# Substitutions in a minibinder against a DC-UbP/UBTD2 domain protein

The target was a DC-UbP/UBTD2 N-terminal domain-containing protein from the CS clade.

Target sequence: MGCASSTPVEEGTTGSNPFDALPAKEKPTKQYARPKWKSQEPMTLSQLQKKREEFWDTQPHYGGDRNIWDALKAACEADQETAKLLIESAGIIVAAHDMTVCYDERGAKYELPKYVLSEPVNLAKDQ

Starting minibinder sequence: MSKEELVEKYVKIVGDEELKEDLLSLSRKQLFKFAIFLKKNRKDKKKMKKYGKIIVRVFRRRFNQ

Computed backbone of the complex, before any changes:
């Protein structure tokens, strides 16, 4: 310790203010970009929502951590900044550029079909 | 500021007393990460409440390892 600790040049330590001590902003990035895809047969938004609901309801029964599945669903529904916070808070690793392949910290794999991540380019209108 | 005082502050900000026990179970590092979430979502109480529950649950899951 070359310099004495009694002459710190840093401003005062305020360990009790968590809002100010943390980084204000993460890099906004397309690394969580949603995939562009075309459905084999045109589907309506209603059909898409039904398909999404079935996926999220059934996948946790086949494996993975329920809390990780809940975080992934929330990330798919949220805006980009909130989604990034959810992913980072859960320790989720996004292995594909478009979020289709994710892992948790224990190495479990979570594959997300494109239809839960974005609307197809050929979405049909509900009538 | 003690852990208990931090937790009480965060419970008040989120507006959900059910999170208190879960927040008390988190590490200091996890509590700081939770504070980032609160700061980014200060304007939206519904979002804080909805996603705060999920975040605390995923933190607790990791802690129980």
């Amino acid at each position: 310790m070359g310099c004495a600790s009694s002459t710190p040049v840093e401003e005062g330590t305020t360990g009790s203010n968590p809002f100010d001590a943390l980084p204000a902003k993460e890099k906004p990035t397309k690394q969580y970009a949603r995939p562009k895809w075309k459905s084999q047969e045109p589907m309506t938004l209603s059909q898409l929502q039904k398909k999404r609901e079935e996926f999220w309801d059934t996948q946790p029964h086949y494996g993975g951590d329920r809390n990780i599945w809940d975080a992934l669903k929330a990330a798919c529904e949220a805006d980009q900044e909130t989604a990034k916070l959810l992913i980072e808070s859960a320790g989720i690793i996004v292995a594909a550029h478009d979020m289709t392949v994710c892992y948790d910290e224990r190495g479990a794999k979570y594959e997300l079909p494109k239809y839960v991540l974005s609307e197809p380019v050929n979405l049909a209108k509900d009538q | 500021m003690s852990k208990e005082e931090l937790v009480e502050k965060y419970v008040k900000i989120v507006g959900d007393e059910e999170l208190k026990e879960d927040l008390l179970s988190l590490s200091r590092k996890q509590l700081f990460k939770f504070a980032i979430f609160l700061k980014k979502n200060r304007k939206d109480k519904k979002k804080m409440k909805k996603y705060g529950k999920i975040i605390v649950r995923v933190f607790r899951r990791r802690f129980n390892q």

All structures and binding outcomes here were computed, and none was measured.

Mutant 1. The binder received phenylalanine in place of Ile36, aspartate in place of Lys39 and leucine in place of Tyr51. On the target, Ile36 had touched Leu22, Lys39 had touched Phe19, and Tyr51 had covered Ala74, Ala78, Thr82 and Leu86. With these substitutions, the binder was expected to bind less tightly, so the starting design remained the running best. No reliable pose emerged, but leucine may have covered that largely nonpolar patch less fully than tyrosine's ring.

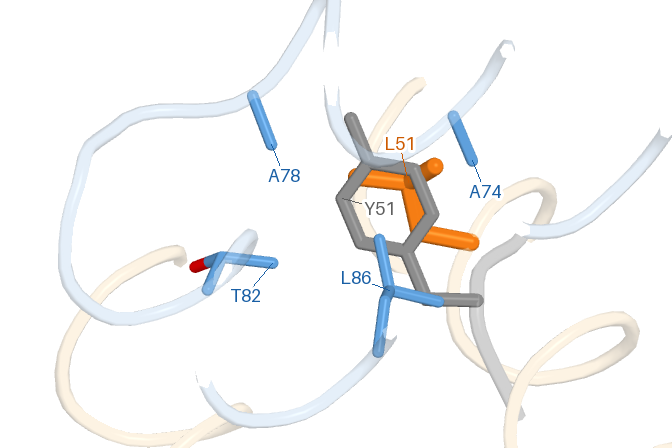
Leucine (orange, new) in place of binder Tyr51 (gray, old), with target Ala74, Ala78, Thr82 and Leu86 in blue. Only one of the repeated predictions is pictured each time, with dashes for its possible hydrogen bonds; some don't hold up in repeat predictions, and the text doesn't count them.

Mutant 2. Next came arginine in place of Lys47, glutamine in place of Tyr51 and tyrosine in place of Gln65. Beside Tyr51's patch, Lys47 had formed a salt bridge with target Asp79, while Gln65 lay against target Arg106. Compared with the running best, this set produced looser predicted binding and was dropped. Its placement was uncertain, though polar glutamine plausibly suited the patch poorly.

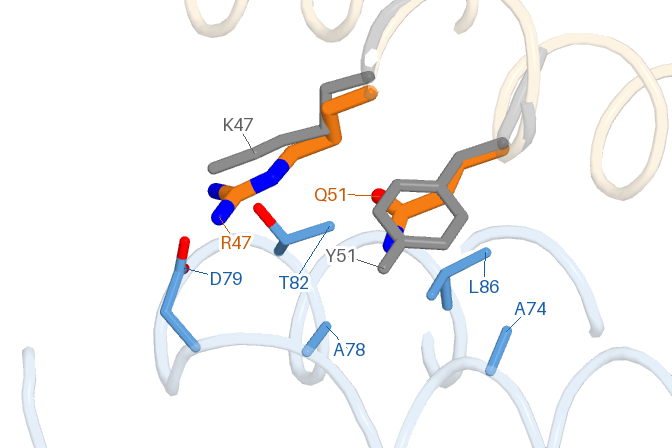
Glutamine in place of Tyr51 and arginine in place of Lys47, overlaid on the earlier pose, with target Ala74, Ala78, Asp79, Thr82 and Leu86.

Mutant 3. This mutant had lysine in place of Met1, which lacked a steady partner, and glutamate in place of Arg61, which paired with target Asp65 but sat near the like-charged target Arg106. Affinity was predicted to stay about where it was, and the running best stood. No dependable pose showed why; losing an attraction to Asp65 might have been offset by relieving repulsion from Arg106.

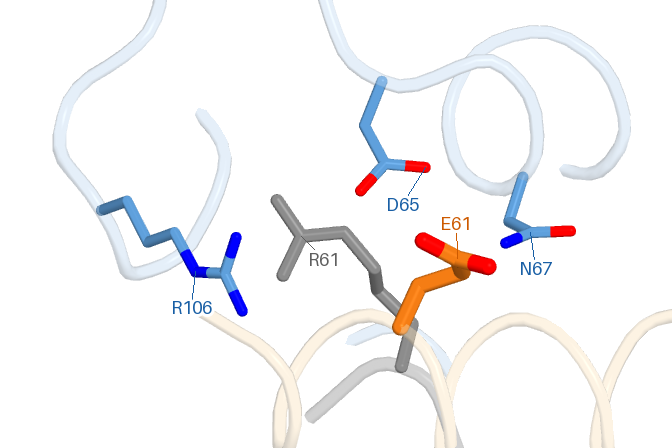
Glutamate in place of Arg61, overlaid on the earlier pose, with target Asp65, Asn67 and Arg106.

Mutant 4. Leucine went in place of both Tyr10 and Arg62. Tyr10 had grazed target Pro18. Arg62, late in helix 4, had hydrogen-bonded to the target's Ser89 backbone, rested on Ala90 and Gly91, and paired with Glu105. The prediction flagged a possible affinity loss, and neither substitution was kept. The new contacts were unresolved, but leucine could supply neither arginine's charge nor its side-chain hydrogen bonds.

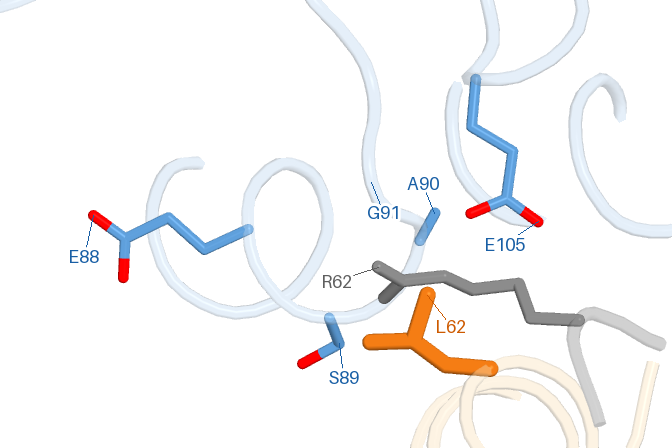
Leucine in place of Arg62, with target Glu88, Ser89, Ala90, Gly91 and Glu105.

Mutant 5. Helix 3 took glutamate in place of Phe32 and arginine in place of both Ile36 and Lys39. The first two had leaned on target Leu22, and Lys39 on target Phe19. The calculation placed this mutant above the running best, and all three were carried forward. None of the new side chains held a steady target contact, so their contacts did not explain the gain.

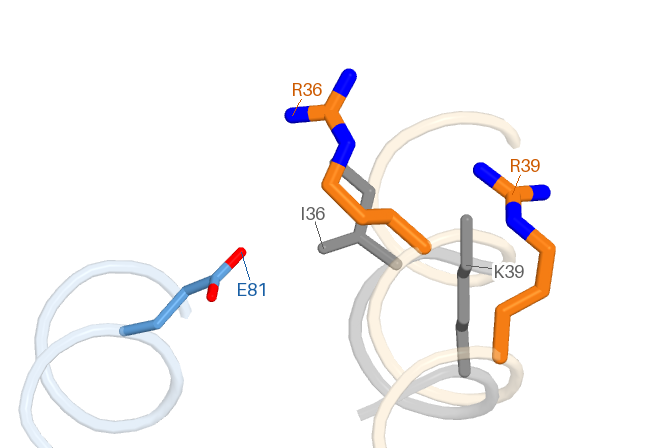
Arginine in place of Lys39 and Ile36, with target Glu81 and the old binder overlaid on the mutant's pose.

Mutant 6. The substitutions were leucine in place of Lys9, isoleucine in place of Phe37 and phenylalanine in place of Ile55. Lys9 had no steady partner, while the others touched target Leu85, with Ile55 also reaching Leu86. This variant gained predicted affinity and became the running best. In a shifted pose, Leu9 brushed target Pro18, Ala21 and Leu22, Ile37 met target Thr82, Leu85 and Leu86, and Phe55 lay on target Ser89. Binder Arg36 gained a salt bridge to target Glu81, while binder Lys40 and Lys47 lost theirs. A better nonpolar fit probably helped, though no single substitution could be credited.

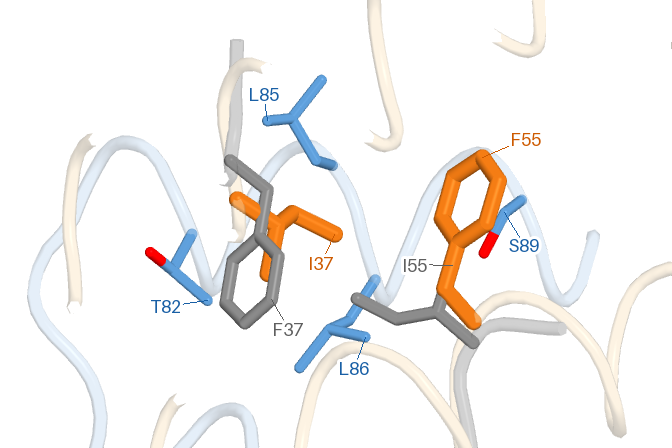
Isoleucine in place of Phe37 and phenylalanine in place of Ile55, with target Thr82, Leu85, Leu86 and Ser89 and the old binder overlaid on the mutant's pose.

Mutant 7. This mutant carried serine in place of Asn41, tyrosine in place of Phe55 and glutamine in place of Arg62. Asn41 had hydrogen-bonded to target Thr82, Phe55 had covered target Ser89, and Arg62 had held the target's Glu105 and the backbone of Glu88 and Ser89. With these changes, the binder was expected to bind far less tightly, and they were discarded. It could not be placed reliably; the shorter, neutral glutamine may have left Arg62's partners unsatisfied.

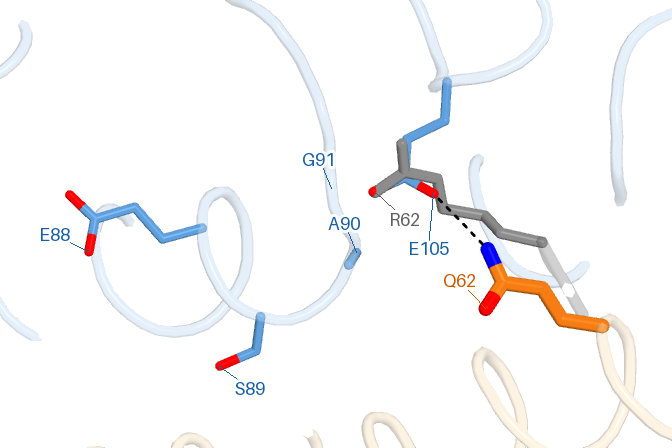
Glutamine in place of Arg62, with target Glu88, Ser89, Ala90, Gly91 and Glu105.

Mutant 8. The binder took tyrosine in place of Glu32, lysine in place of Asn41 and histidine in place of Arg62. Glu32 had skimmed target Pro23, while Asn41 and Arg62 held target Thr82 and Glu105 respectively. Against the running best, the trio gave much looser modelled binding and was rejected. The pose was unclear, but histidine, short and mostly neutral, was probably a poor partner for Glu105.

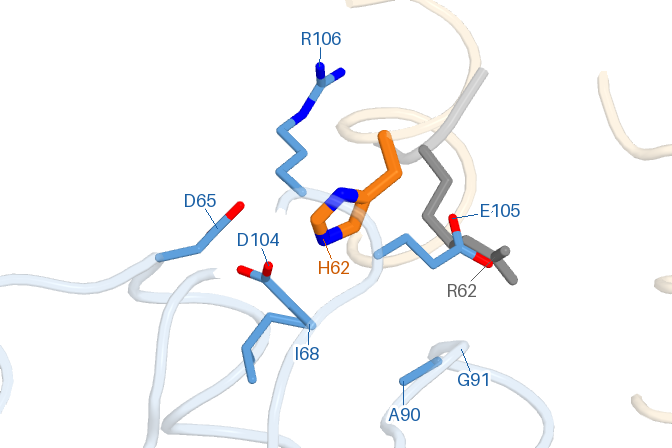
Histidine in place of Arg62, with target residues including Ala90, Gly91 and Glu105.

Mutant 9. Here phenylalanine stood in place of Arg39, glycine in place of Asn41 and glutamate in place of Arg61. Their target partners had been Leu22 and the Pro23 backbone for Arg39, Thr82 for Asn41, and Asp65, Asn67 and Ile68 for Arg61. Affinity was predicted to fall sharply, and the running best stayed. No trustworthy pose resulted. Since Glu61 had been tolerated in mutant 3, lost hydrogen bonds at 39 and 41 were plausible causes, although the binder had changed since then.

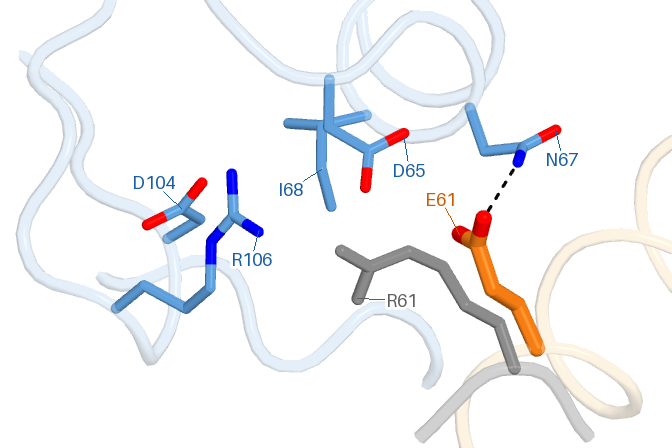
Glutamate in place of Arg61, with target Asp65, Asn67, Ile68, Asp104 and Arg106.

Mutant 10. Arginine went in place of Lys12, which had no steady partner, and histidine in place of Phe55, which rested on target Ser89. The pair was flagged for a predicted affinity loss and set aside. Arg12 stayed free, and His55 added a hydrogen bond to Ser89, but binder Tyr51 lost its bond to target Glu77, and binder Arg57 and Arg61 lost some packing. The smaller, polar ring may have seated helix 4 less well.

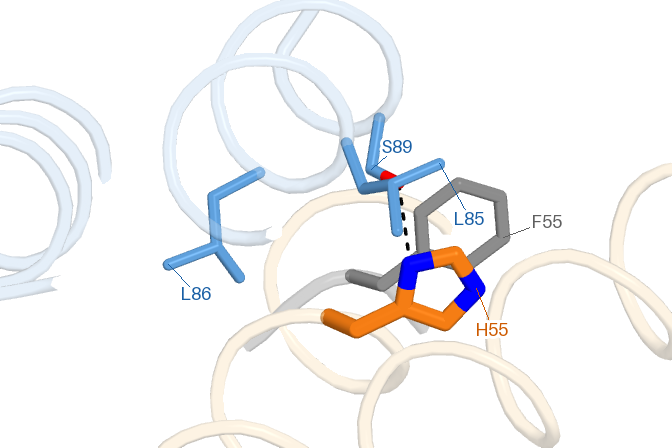
Histidine in place of Phe55, with target Leu85, Leu86 and Ser89.

Mutant 11. This mutant combined alanine in place of Glu5 with lysine in place of both Met48 and Arg57. Glu5 had no lasting contact, Met48 had grazed target Phe19, and Arg57 had hydrogen-bonded to target Asn67 while pairing with Asp70. The calculation put it far below the running best, which was retained. Its contacts were uncertain; lysine may have been unable to serve both partners as arginine's broad guanidinium group had.

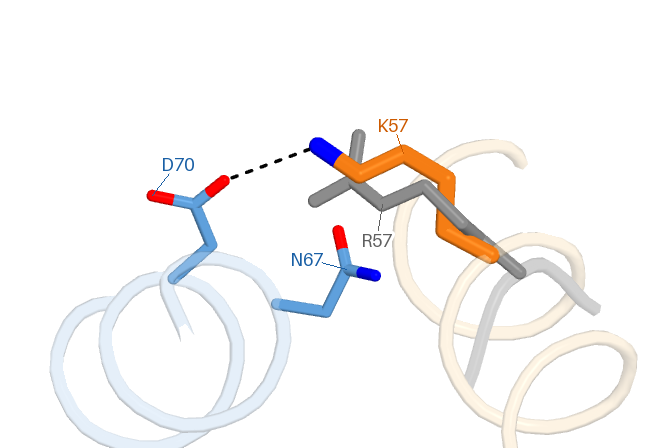
Lysine in place of Arg57, with target Asn67 and Asp70.

Mutant 12. Isoleucine came in place of Lys50 and lysine in place of Arg62, residues that had formed salt bridges with target Glu77 and Glu105 respectively. The variant lost much of its predicted affinity and was dropped. Without a reliable pose, the cause could have been the missing charge at 50, lysine's poorer match to the target backbone beside position 62, or both.

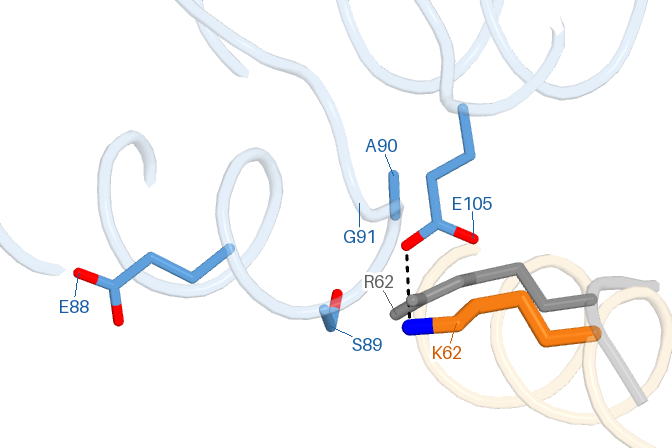
Lysine in place of Arg62, with target Glu88, Ser89, Ala90, Gly91 and Glu105.

Mutant 13. The binder received glycine in place of Ala35 and histidine in place of Phe59, which had only brushed target Leu22 and Ser89 respectively. With this pair, it was expected to bind more tightly, and both were kept. Gly35 made no steady contact and His59 remained marginal, but new backbone hydrogen bonds linked binder Arg39 to target Phe19 and binder Phe55 to target Ser89. The benefit may have come from letting neighbors settle.

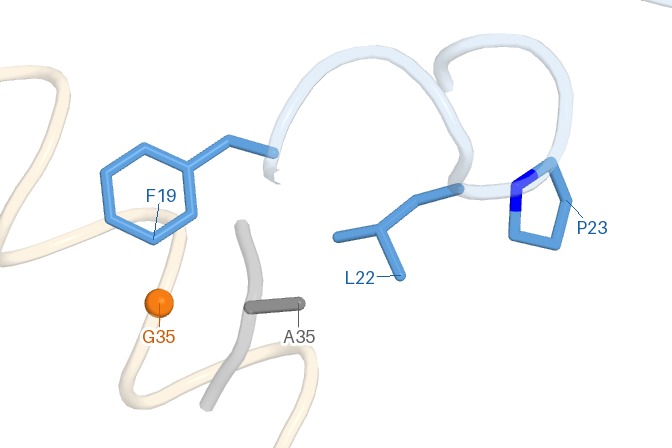
Glycine in place of Ala35, with target Phe19, Leu22 and Pro23.

Mutant 14. Next came phenylalanine in place of Leu38, leucine in place of Tyr51 and serine in place of Arg61. Leu38 had skimmed target Phe19, Tyr51 had covered its patch and bonded to target Glu77, and Arg61 had engaged target Asp65 and Asn67. Relative to the running best, predicted binding was far looser, and none was kept. The pose was unresolved, but losing tyrosine's ring and hydroxyl probably contributed.

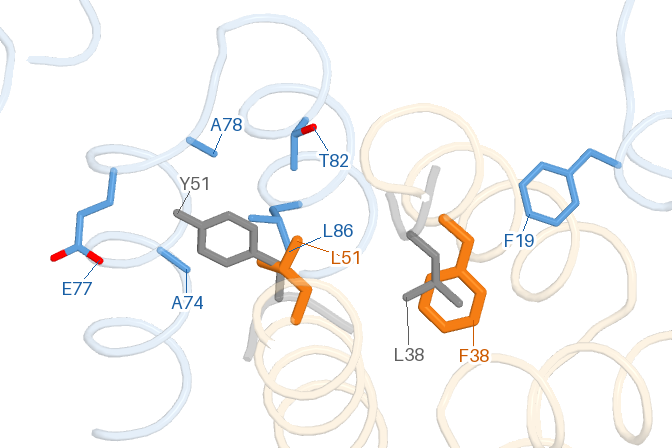
Leucine in place of Tyr51 and phenylalanine in place of Leu38, with target Phe19, Ala74, Glu77, Ala78, Thr82 and Leu86.

Mutant 15. This mutant had arginine in place of Lys47, glutamine in place of Tyr51 and histidine in place of Phe55. Lys47 had grazed target Glu77, while the two rings covered the target's Ala74 patch and Ser89. Affinity was predicted to drop steeply, leaving the running best unchanged. No firm pose emerged; making both packing residues smaller and more polar probably weakened this face of helix 4.

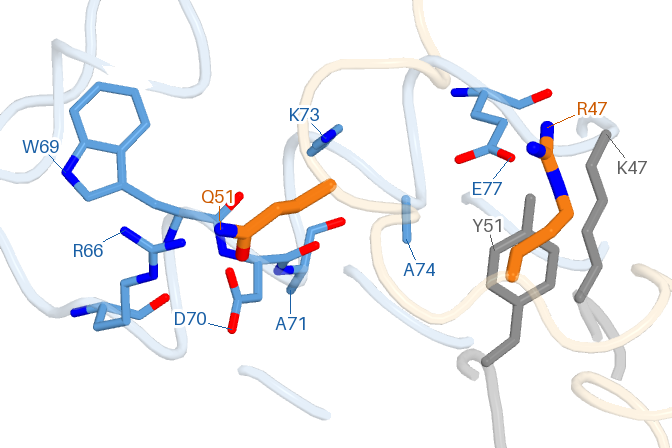
Glutamine in place of Tyr51 and arginine in place of Lys47, overlaid on the earlier pose, with target residues including Asp70, Ala74 and Glu77.

Mutant 16. Isoleucine went in place of Val56, which lacked a steady partner, and threonine in place of His59, which lightly touched target Ser89. The prediction flagged a possible affinity gain, and this became the running best. Neither new residue engaged the target further. Binder Leu9 gained packing against target Leu22, while binder Tyr51 lost packing against target Glu77 and binder Phe55 lost its backbone hydrogen bond. These contacts did not explain the gain.

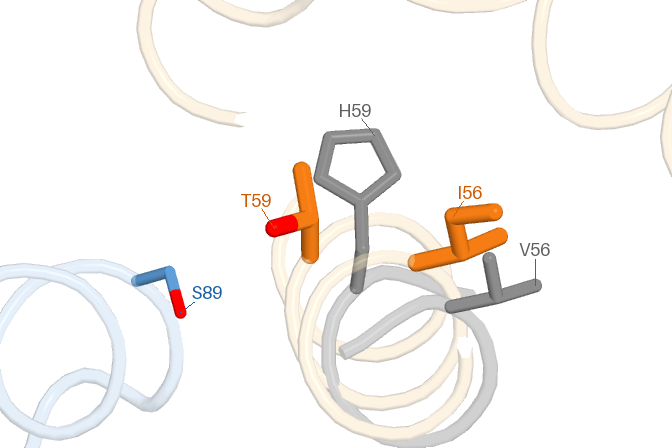
Threonine in place of His59 and isoleucine in place of Val56, with target Ser89.

Mutant 17. The substitutions were tryptophan in place of Leu6, tyrosine in place of Asn41 and leucine in place of Phe55. Leu6 had brushed target Leu22 and Pro23, Asn41 had bonded to target Thr82, and Phe55 had covered target Ser89. The calculation ranked the mutant far below the running best, and it was discarded. Tyr41 kept the hydrogen bond, but the pose shifted, Trp6 found no steady partner, and Leu55 only grazed target Leu86 and Ser89. Binder Leu9 and Tyr10 lost their packing against target Leu22, which may have outweighed contacts gained elsewhere.

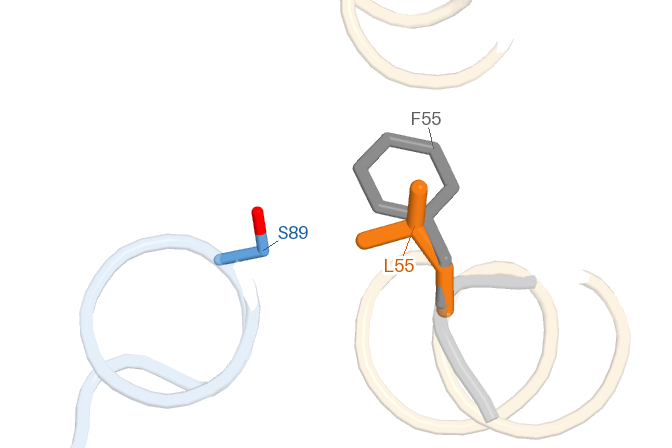
Leucine in place of Phe55, with target Ser89 and the old binder overlaid on the mutant's pose.

Mutant 18. The binder took glutamine in place of Glu32, phenylalanine in place of Leu38 and histidine in place of Phe55. Glu32 had skimmed target Pro23 and Lys25, Leu38 had grazed target Phe19, and Phe55 had lain on target Ser89. This variant lost a great deal of predicted affinity and was not kept. Gln32 and Phe38 made no steady contacts, while His55 touched target Leu86 and hydrogen-bonded to Ser89. Binder Leu9 and Tyr10 again lost their hold on target Leu22, a likely cost.

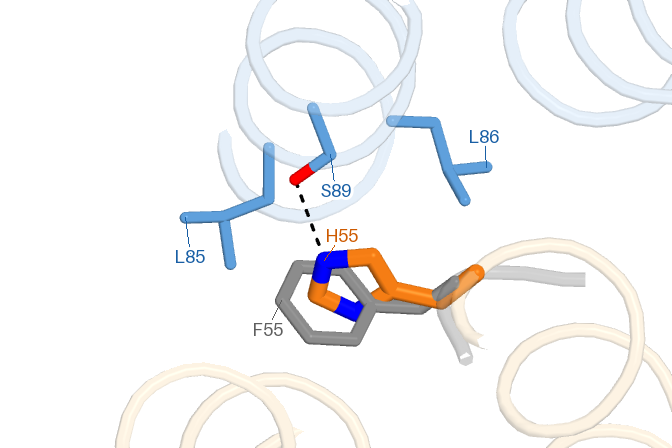
Histidine in place of Phe55, with target Leu85, Leu86 and Ser89.

The overall best was mutant 16, which had a confidently modelled interface and was predicted to bind far better than the start. It had accumulated Leu9, Glu32, Gly35, Arg36, Ile37, Arg39, Phe55, Ile56 and Thr59.

Final sequence: MSKEELVELYVKIVGDEELKEDLLSLSRKQLEKFGRILRKNRKDKKKMKKYGKIFIRVTRRRFNQ

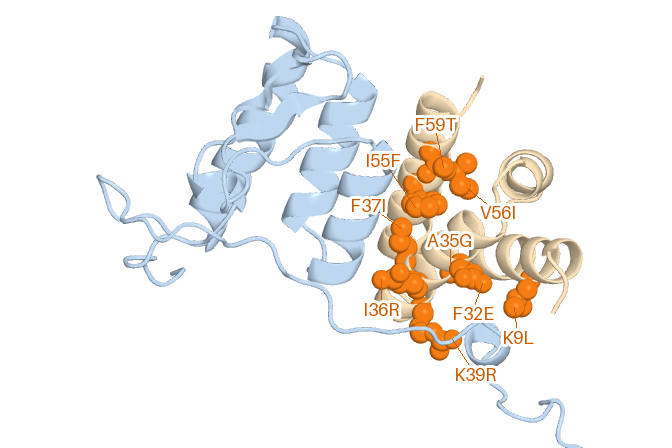
The final complex, with the target in pale blue, the binder in pale orange and the side chains that differ from the start as orange spheres.

The predictions favored a nonpolar center on the binder: Ile37, Tyr51, Ile54, Phe55 and Val58 against the target surface running from Ala71 to Ala90. Around it, positive binder side chains met target acids, with Arg36 at Glu81, Arg39 at Glu26, Lys50 at Glu77, Arg57 at Asp70, Arg61 at Asp65 and Arg62 at Glu105. Binder Asn41 hydrogen-bonded to target Thr82, and binder Leu9, Tyr10, Ile13 and Arg39 covered a second patch around target Phe19 and Leu22.

The predictions also favored keeping Tyr51, Phe55, Asn41 and Arg62, since every mutant that replaced one fared worse, although each carried other substitutions too. The changes to avoid were smaller or more polar side chains at 51 and 55, lysine as a stand-in for arginine at 57 or 62, and anything that loosened helix 1 from target Leu22. Positions at the margin, such as 35, 56 and 59, left room for predicted gains.